Researcher: The target is a type II toxin-antitoxin system RelE family toxin from Rothia nasimurium: MAYKVTLSRQAEKFLDRLLVGDRNSALDIHRALKELAENPRPIGSQKLEGSKNSYRIKVKVYRVLYRIDGDRIVVEVFKIGHRREVYRGL

The starting design is a nanobody, numbered sequentially along the chain: QVQLVESGGGLVQAGGSLRLSCAASGLTYRPNLMGWFRQAPGKEREFVAAINSGGDTNYADSVKGRFTISRDNSKNTQYLQMNSLKPEDTAVYYCAALTLSKSNPADLYDYWGQGTQVTVSS

In silico complex, binder last:
């Protein structure tokens, strides 16, 4: 029923730094991750252009990039970052 | 039951130093963030300092260069070293901790201590 949410090492480190630097935005991102566990395609989720199963959600100036693995019932958050930087190297 | 217990508060003269401690018990996981807030009479509670599990820190502008936060990861304990204290630092100081569930990182728990009084006399 609910998806398991996993975080890449980059996503974990970004959230740890954000917790200390901008606690309220980090809390907003955590609320969005909880929502992804219940619905991996929430309102405002957008498929990344040119991808098969990668998506993003917006939280303030931040972006959460994730993949949906429907077979394993997993949301794989592979990158979190500022909107100006998060898409580099994709 | 999770408990955060502050210690080290008290009365000190301006220019003096004080070290606050906060011990956390009953936590299933190591806190991702530990920190201090303070509240003076008639004022809103304000952020003082925070430290994450990796040792990154942040401070309110009013305490930068005077206060230092640290943590002992093995004991879920954090410390606030307060130097060059001013009467304006007089407040109840609250320890706080934020913990992410290891089984589901989307789950987040926020814990607070009861507070310890710091009084700085001129």
């Amino acid at each position: 029923m609910a998806y398991k949410v996993t975080l890449s090492r980059q996503a974990e480190k970004f959230l740890d730094r954000l917790l200390v630097g901008d606690r309220n935005s980090a809390l907003d991102i955590h609320r969005a991750l909880k929502e992804l566990a219940e619905n991996p395609r929430p309102i405002g989720s957008q498929k990344l252009e040119g991808s098969k199963n990668s998506y993003r959600i917006k939280v303030k100036v931040y972006r959460v990039l994730y993949r949906i693995d429907g077979d394993r019932i997993v949301v794989e958050v592979f990158k979190i970052g500022h909107r100006r930087e998060v898409y580099r190297g994709l | 039951q999770v408990q955060l217990v502050e210690s080290g508060g008290g009365l000190v003269q301006a220019g003096g130093s004080l070290r606050l401690s906060c011990a956390a018990s009953g936590l299933t996981y190591r806190p991702n963030l530990m920190g201090w807030f303070r509240q003076a009479p008639g004022k809103e509670r304000e952020f003082v300092a925070a430290i994450n599990s990796g040792g990154d820190t942040n401070y309110a502008d009013s305490v930068k260069g005077r206060f230092t936060i640290s943590r002992d990861n093995s004991k879920n304990t954090q410390y606030l070293q307060m130097n060059s204290l001013k009467p304006e630092d007089t407040a109840v100081y609250y320890c706080a901790a934020l913990t992410l569930s290891k089984s589901n990182p989307a789950d987040l728990y926020d814990y607070w201590g009861q507070g310890t009084q710091v009084t700085v006399s001129s």

How does it sit?

Modeller: Mostly against a helical face. In CDR2, Asn52 and Ser53 hydrogen-bond to target Asp16, and Asn58 to the backbone of target Val20. Binder Leu33 and Leu98 cover target Leu19. In CDR3, Leu100 and Leu108 lean on target His30, Pro105 reaches Leu7 on a target strand, and Asp107 and Asp110 pair with target Lys34 and Arg23. All structures and binding outcomes here are computed rather than measured.

Researcher: Should I prioritize Ile51Phe?

Modeller: No, predicted binding falls. Ile51 in CDR2 only grazes target Val20, yet phenylalanine leaves no reliable pose. This position usually faces the nanobody's core, so a ring may disturb the loop.

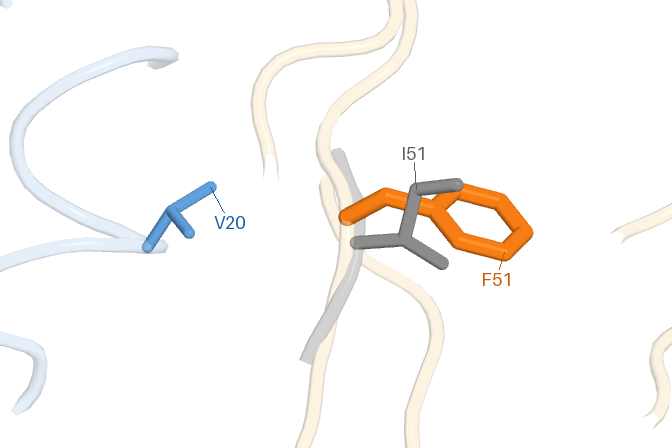
Ile51Phe near target Val20, with the old side chain gray, the new one orange and target residues blue. Here and below, any dashes link polar atoms that lie close in one sampled model; the text counts only contacts that most of the models share.

Researcher: True or false: Pro105Tyr strengthens binding.

Modeller: False; modelled binding weakens. Proline rests against target Leu7, while the tyrosine mutant cannot be placed with confidence. The ring may be too large there.

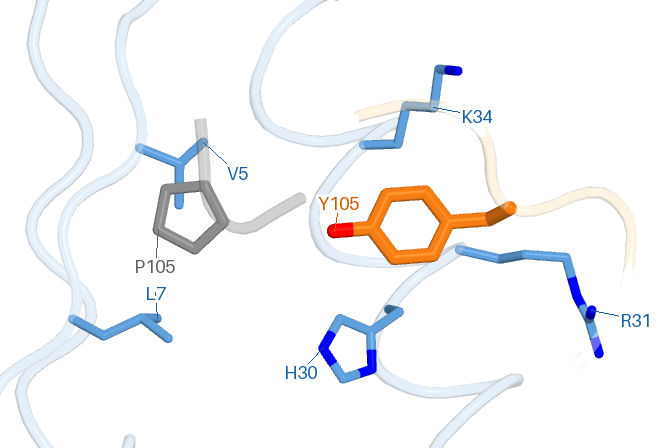
Pro105Tyr, overlaid on the earlier pose, with target Val5, Leu7 and Lys34.

Researcher: I'm considering ordering Leu33Asp. Is it better or worse than the running best?

Modeller: Far worse, by prediction. This CDR1 leucine covers target Leu19 and Val20, and aspartate leaves the pose uncertain. Burying a charge against those hydrophobic side chains is probably costly.

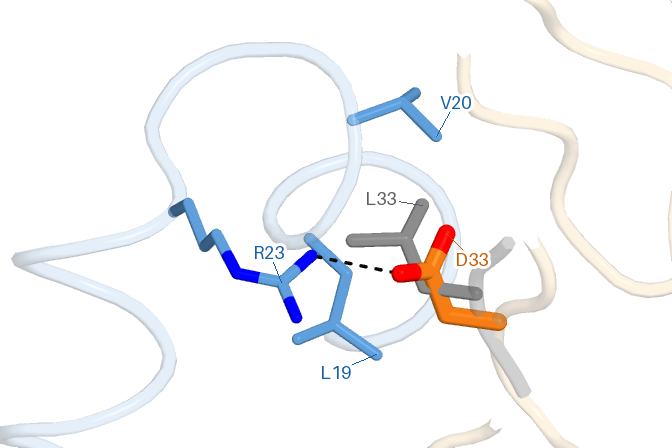
Leu33Asp with target Leu19, Val20 and Arg23.

Researcher: If we introduce Asp56Ser, should we expect improvement?

Modeller: No, expect a decline. Asp56 in CDR2 only skirts target Arg17 and Val20, but serine gives no dependable pose. Its lost attraction to the arginine might matter.

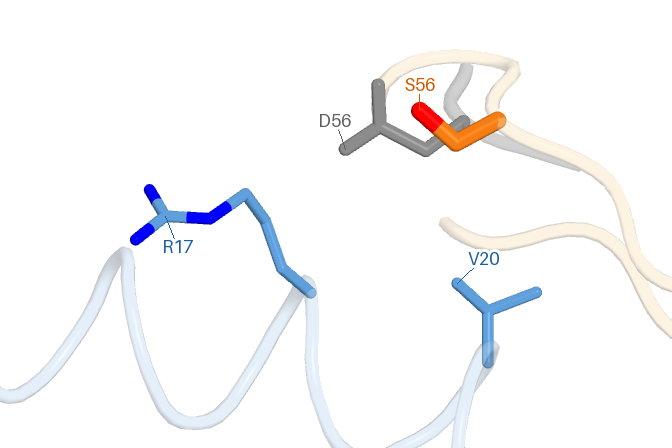
Asp56Ser with target Arg17 and Val20.

Researcher: Does Asp110Asn deserve priority?

Modeller: Not particularly; predicted binding is about the same. The salt bridge to target Arg23 fades to a faint contact, while binder Asn52 settles against target Asp16. That bridge looks dispensable, and the starting design remains the running best.

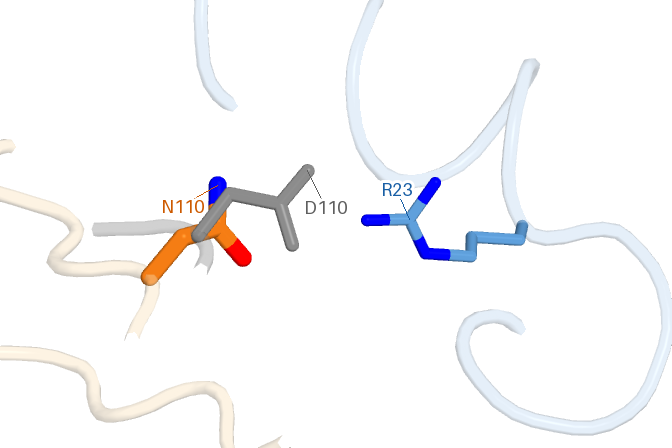
Asp110Asn with target Arg23.

Researcher: True or false: Ala50Val/Pro105Asp strengthens binding.

Modeller: False; it is predicted to be far weaker, with no trustworthy pose. Valine adds bulk in CDR2 near target Val20, and aspartate puts charge where proline meets target Leu7. Either could be responsible.

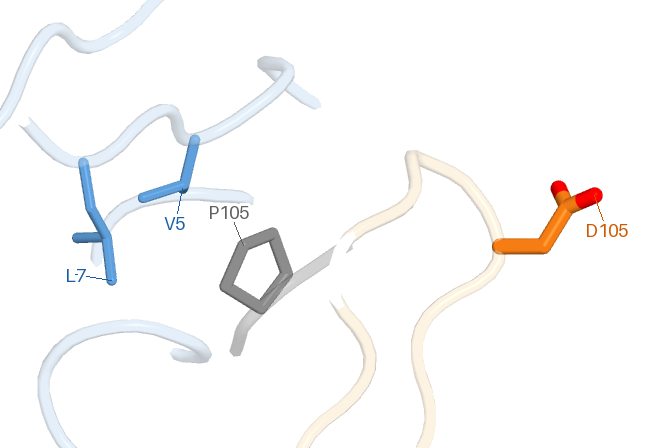
Pro105Asp, overlaid on the earlier pose, with target Val5 and Leu7.

Researcher: Would Ile51Leu/Asp107Pro be a better or worse order?

Modeller: Much worse in the model, which cannot settle on a pose. Leucine reshapes a residue that hardly meets target Val20, while proline removes the salt bridge to target Lys34 and constrains CDR3. Their effects cannot be separated.

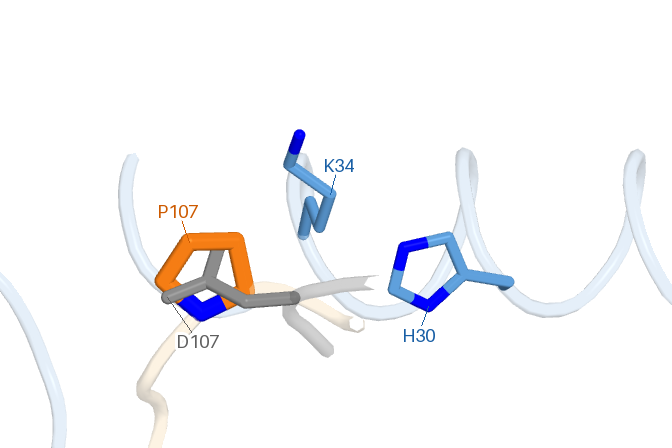
Asp107Pro with target His30 and Lys34.

Researcher: Should we expect Pro105Ser to help?

Modeller: No, expect a large decline. The pose becomes unreliable once serine replaces the proline against target Leu7. Along with tyrosine, this suggests the site wants a compact, nonpolar residue.

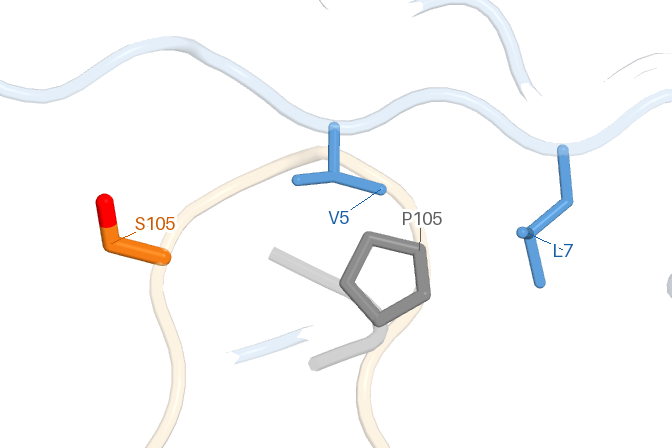
Pro105Ser, overlaid on the earlier pose, with target Val5 and Leu7.

Researcher: Should I prioritize Leu100Ile?

Modeller: Yes, predicted binding rises, making this the running best. Isoleucine keeps the contact with target His30, and binder Pro105 now also reaches target Val5. Branching nearer the backbone may seat CDR3 better.

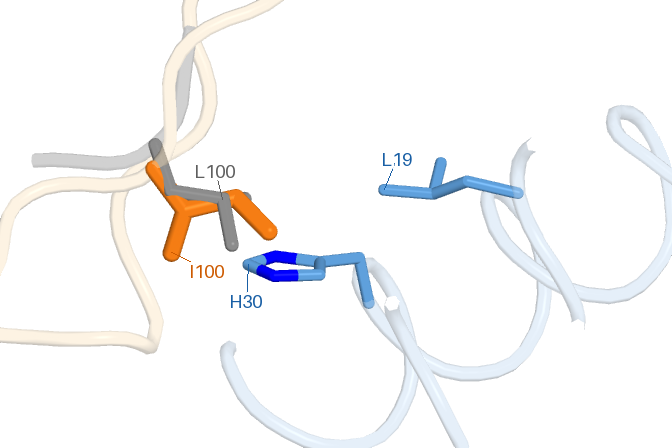
Leu100Ile with target Leu19 and His30.

Researcher: True or false: adding Asn58Ile strengthens binding.

Modeller: False; computed binding is far weaker, and the placement is uncertain. Asparagine lies against target Val20 and hydrogen-bonds to its backbone. Isoleucine cannot make that bond and offers no polar interaction in exchange, which may explain the loss.

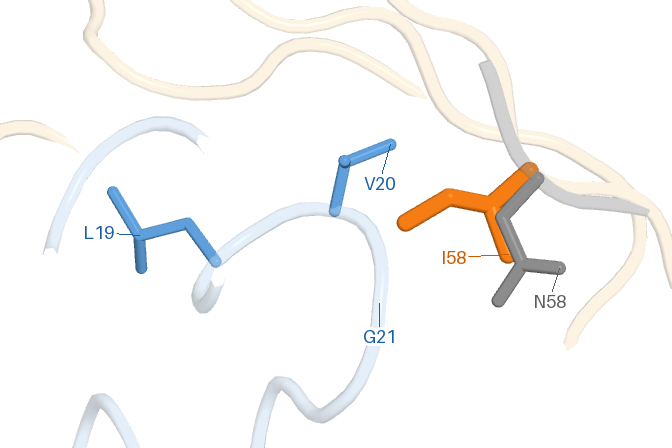
Asn58Ile, overlaid on the earlier pose, with target Leu19, Val20 and Gly21.

Researcher: If I order Pro105Val/Leu108Gly, is it better or worse than the running best?

Modeller: Far better, by prediction, and both edits carry forward. Like proline, valine touches target Val5 and Leu7, but it also reaches target Leu33 and Lys34. It trades a backbone hydrogen bond to target His30 for one to the backbone of Val5, and it has the amide hydrogen that proline lacks. Gly108 gives up leucine's contacts with target Leu27 and His30, and its backbone bonds to target Lys34.

Elsewhere, binder Lys102 pairs backbones with target Leu7 and Ile100 reaches target Leu15, though some contacts go, including a salt bridge from binder Asp56 to target Arg17. CDR3 appears to settle along the target's strand, but neither edit can take the credit alone.

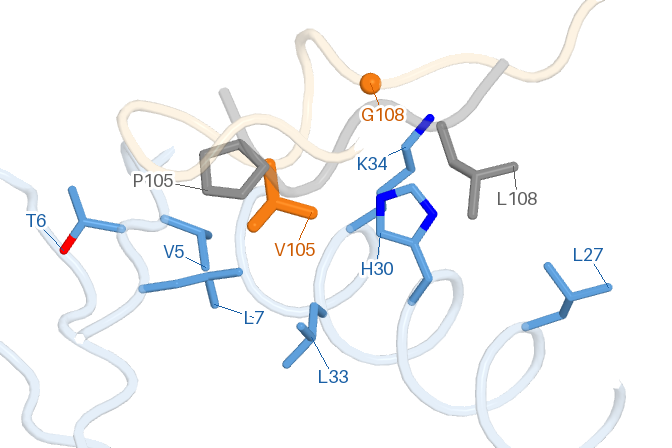
Pro105Val/Leu108Gly with target Val5, Leu7, His30, Leu33 and Lys34.

Researcher: If we introduce Asn32Tyr/Lys102Asn, should the binder improve?

Modeller: No, expect a steep decline and no credible pose. Asn32 in CDR1 only brushes target Asp16 and Leu19, whereas Lys102 has its backbone bond and a salt bridge to target Glu12. Tyrosine may crowd the interface, or asparagine may unsettle CDR3.

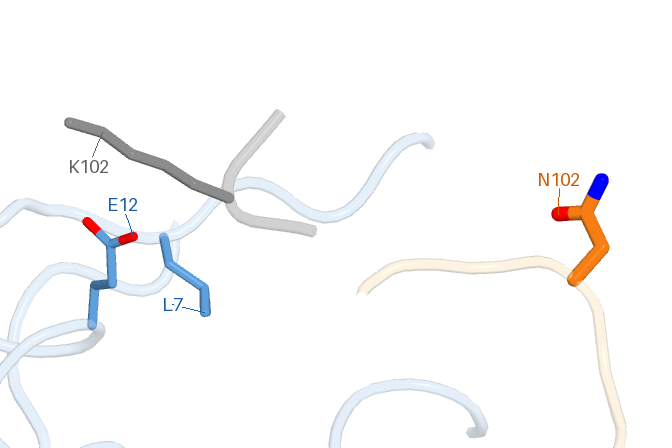
Lys102Asn, overlaid on the earlier pose, with target Leu7 and Glu12.

Researcher: Is Ala106Asp worth prioritizing?

Modeller: No, predicted binding falls sharply. Ala106 now has only a glancing contact with target Lys34. Aspartate might seem a natural partner for lysine, but the pose becomes doubtful, and the contacts don't explain why.

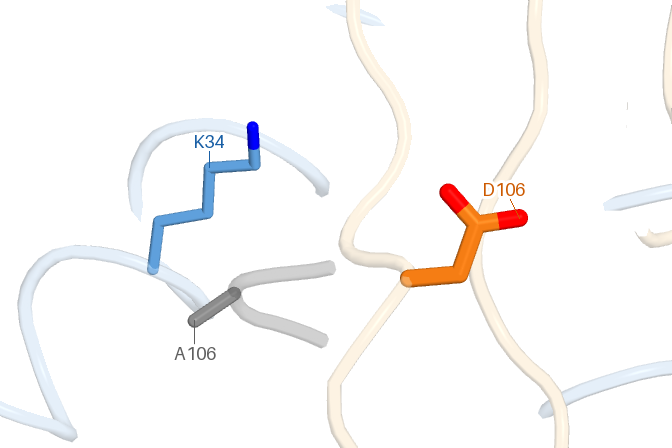
Ala106Asp, overlaid on the earlier pose, with target Lys34.

Researcher: True or false: Asn58Glu strengthens binding.

Modeller: True, modelled binding improves, and this becomes the running best. Glutamate loses the backbone hydrogen bond to target Val20 but still lies against it, and gains a salt bridge to target Arg23. Unlike isoleucine, it replaces one polar interaction with another, which probably accounts for the difference.

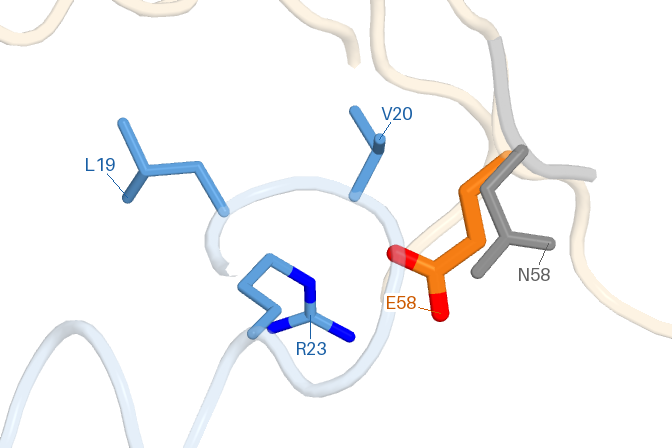
Asn58Glu with target Leu19, Val20 and Arg23.

Researcher: Is Val105Gln a better or worse one to order?

Modeller: Far worse, as predicted. Valine nestles among target Val5, Leu7, Leu33 and Lys34, while glutamine holds no lasting contact. Binder Lys102 and Asn104 also lose their hydrogen bonds to the strand's backbone, although Leu98 gains target His30. Valine's hydrophobic fit seems to anchor this whole stretch.

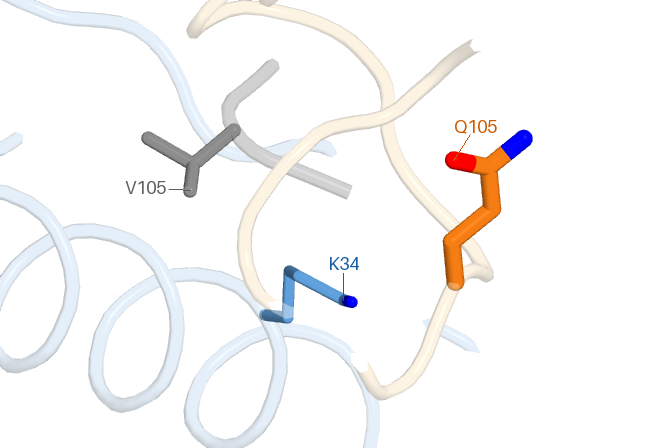
Val105Gln, with the old binder overlaid on the new pose, near target Lys34.

Researcher: Should we expect improvement from Lys102Gln?

Modeller: No, expect no meaningful change, so lysine stays. Glutamine loses the salt bridge to target Glu12 but still touches it, keeps the backbone pairing with target Leu7, and adds another hydrogen bond there. Binder Asn32 gains bonds to target Glu12 and Asp16. The charge appears replaceable when the pairing survives.

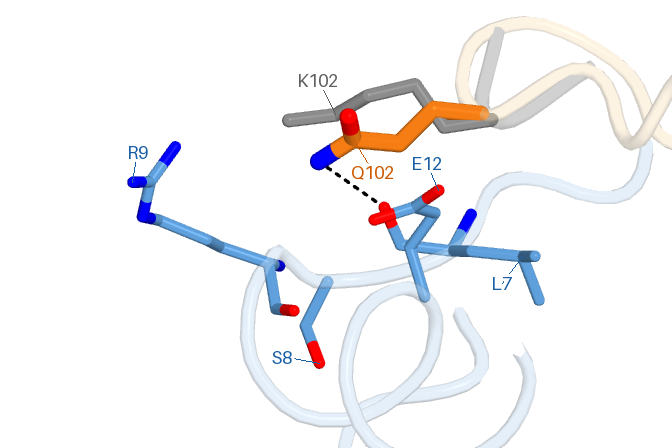
Lys102Gln with target Leu7, Ser8, Arg9 and Glu12.

Researcher: Should I prioritize Asn32Gly/Ser53Gly?

Modeller: No, predicted binding falls. Position 32 stays marginal, Gly53 bonds to target Asp16 through its backbone in place of serine's bond, and binder Leu98 loses target Leu19. Two glycines may loosen the loops, though their separate effects are unknown.

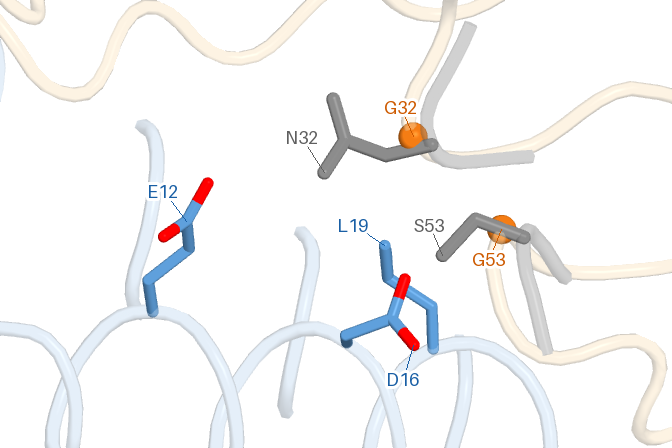
Asn32Gly/Ser53Gly with target Glu12, Asp16 and Leu19.

Researcher: True or false: Gly108Ser strengthens binding.

Modeller: False; computed binding weakens. The backbone bond to target Lys34 survives, but binder Asn52 loses a hydrogen bond to target Asp16. Even a small side chain may shift the fit, though the local contacts don't show how.

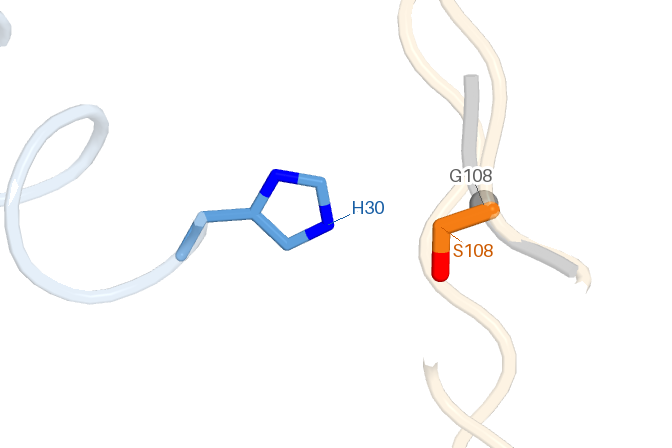
Gly108Ser with target His30.

Researcher: Would ordering Asn32Arg get me a better or worse binder?

Modeller: Worse; predicted binding drops. Where asparagine makes only faint contacts, arginine forms salt bridges with target Glu12 and Asp16, and binder Asp56 gains target Val20. However, binder Asn52 and Ser53 lose their hydrogen bonds to the Asp16 side chain. Arginine seems to displace partners that serve better.

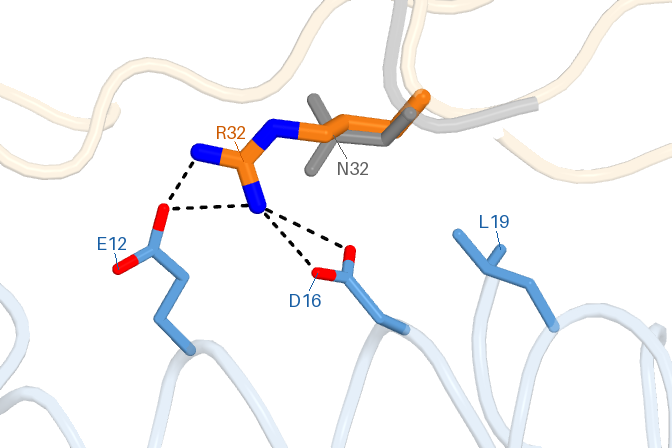
Asn32Arg with target Glu12, Asp16 and Leu19.

Researcher: Which design comes out best overall?

Modeller: The one carrying Asn58Glu/Leu100Ile/Pro105Val/Leu108Gly, predicted to bind far better than the start, with a confidently modelled interface: QVQLVESGGGLVQAGGSLRLSCAASGLTYRPNLMGWFRQAPGKEREFVAAINSGGDTEYADSVKGRFTISRDNSKNTQYLQMNSLKPEDTAVYYCAALTISKSNVADGYDYWGQGTQVTVSS

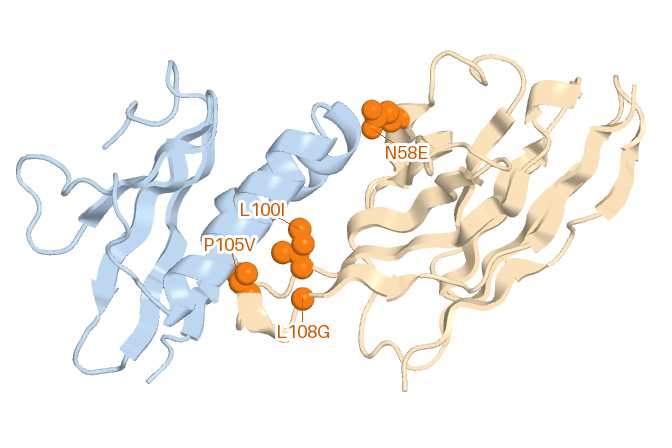
The final complex, with the target pale blue, the binder pale orange and the changed side chains as orange spheres.

Researcher: What does this target want from a binder?

Modeller: The predictions favor a CDR3 that hydrogen-bonds along the target's backbone at Val5 and Leu7, through binder positions 102, 104 and 105. Position 105 does best with a compact hydrophobic side chain, valine, accompanied by glycine at 108. Position 102 accepts lysine or glutamine.

On the helical face, they favor binder Leu33 and Leu98 over target Leu19, and Ile100 against target Leu15 and His30. Target Asp16 suits the small hydrogen-bonding side chains of binder Asn52 and Ser53, and target Arg23 suits glutamate at binder position 58.

They argue against polar or bulky residues at binder position 105, aspartate at 33 or 106, isoleucine at 58, and casual changes to lightly contacting residues such as Ile51 and Asp56. A new salt bridge is no sure gain, especially if it displaces the hydrogen bonds already made to target Asp16.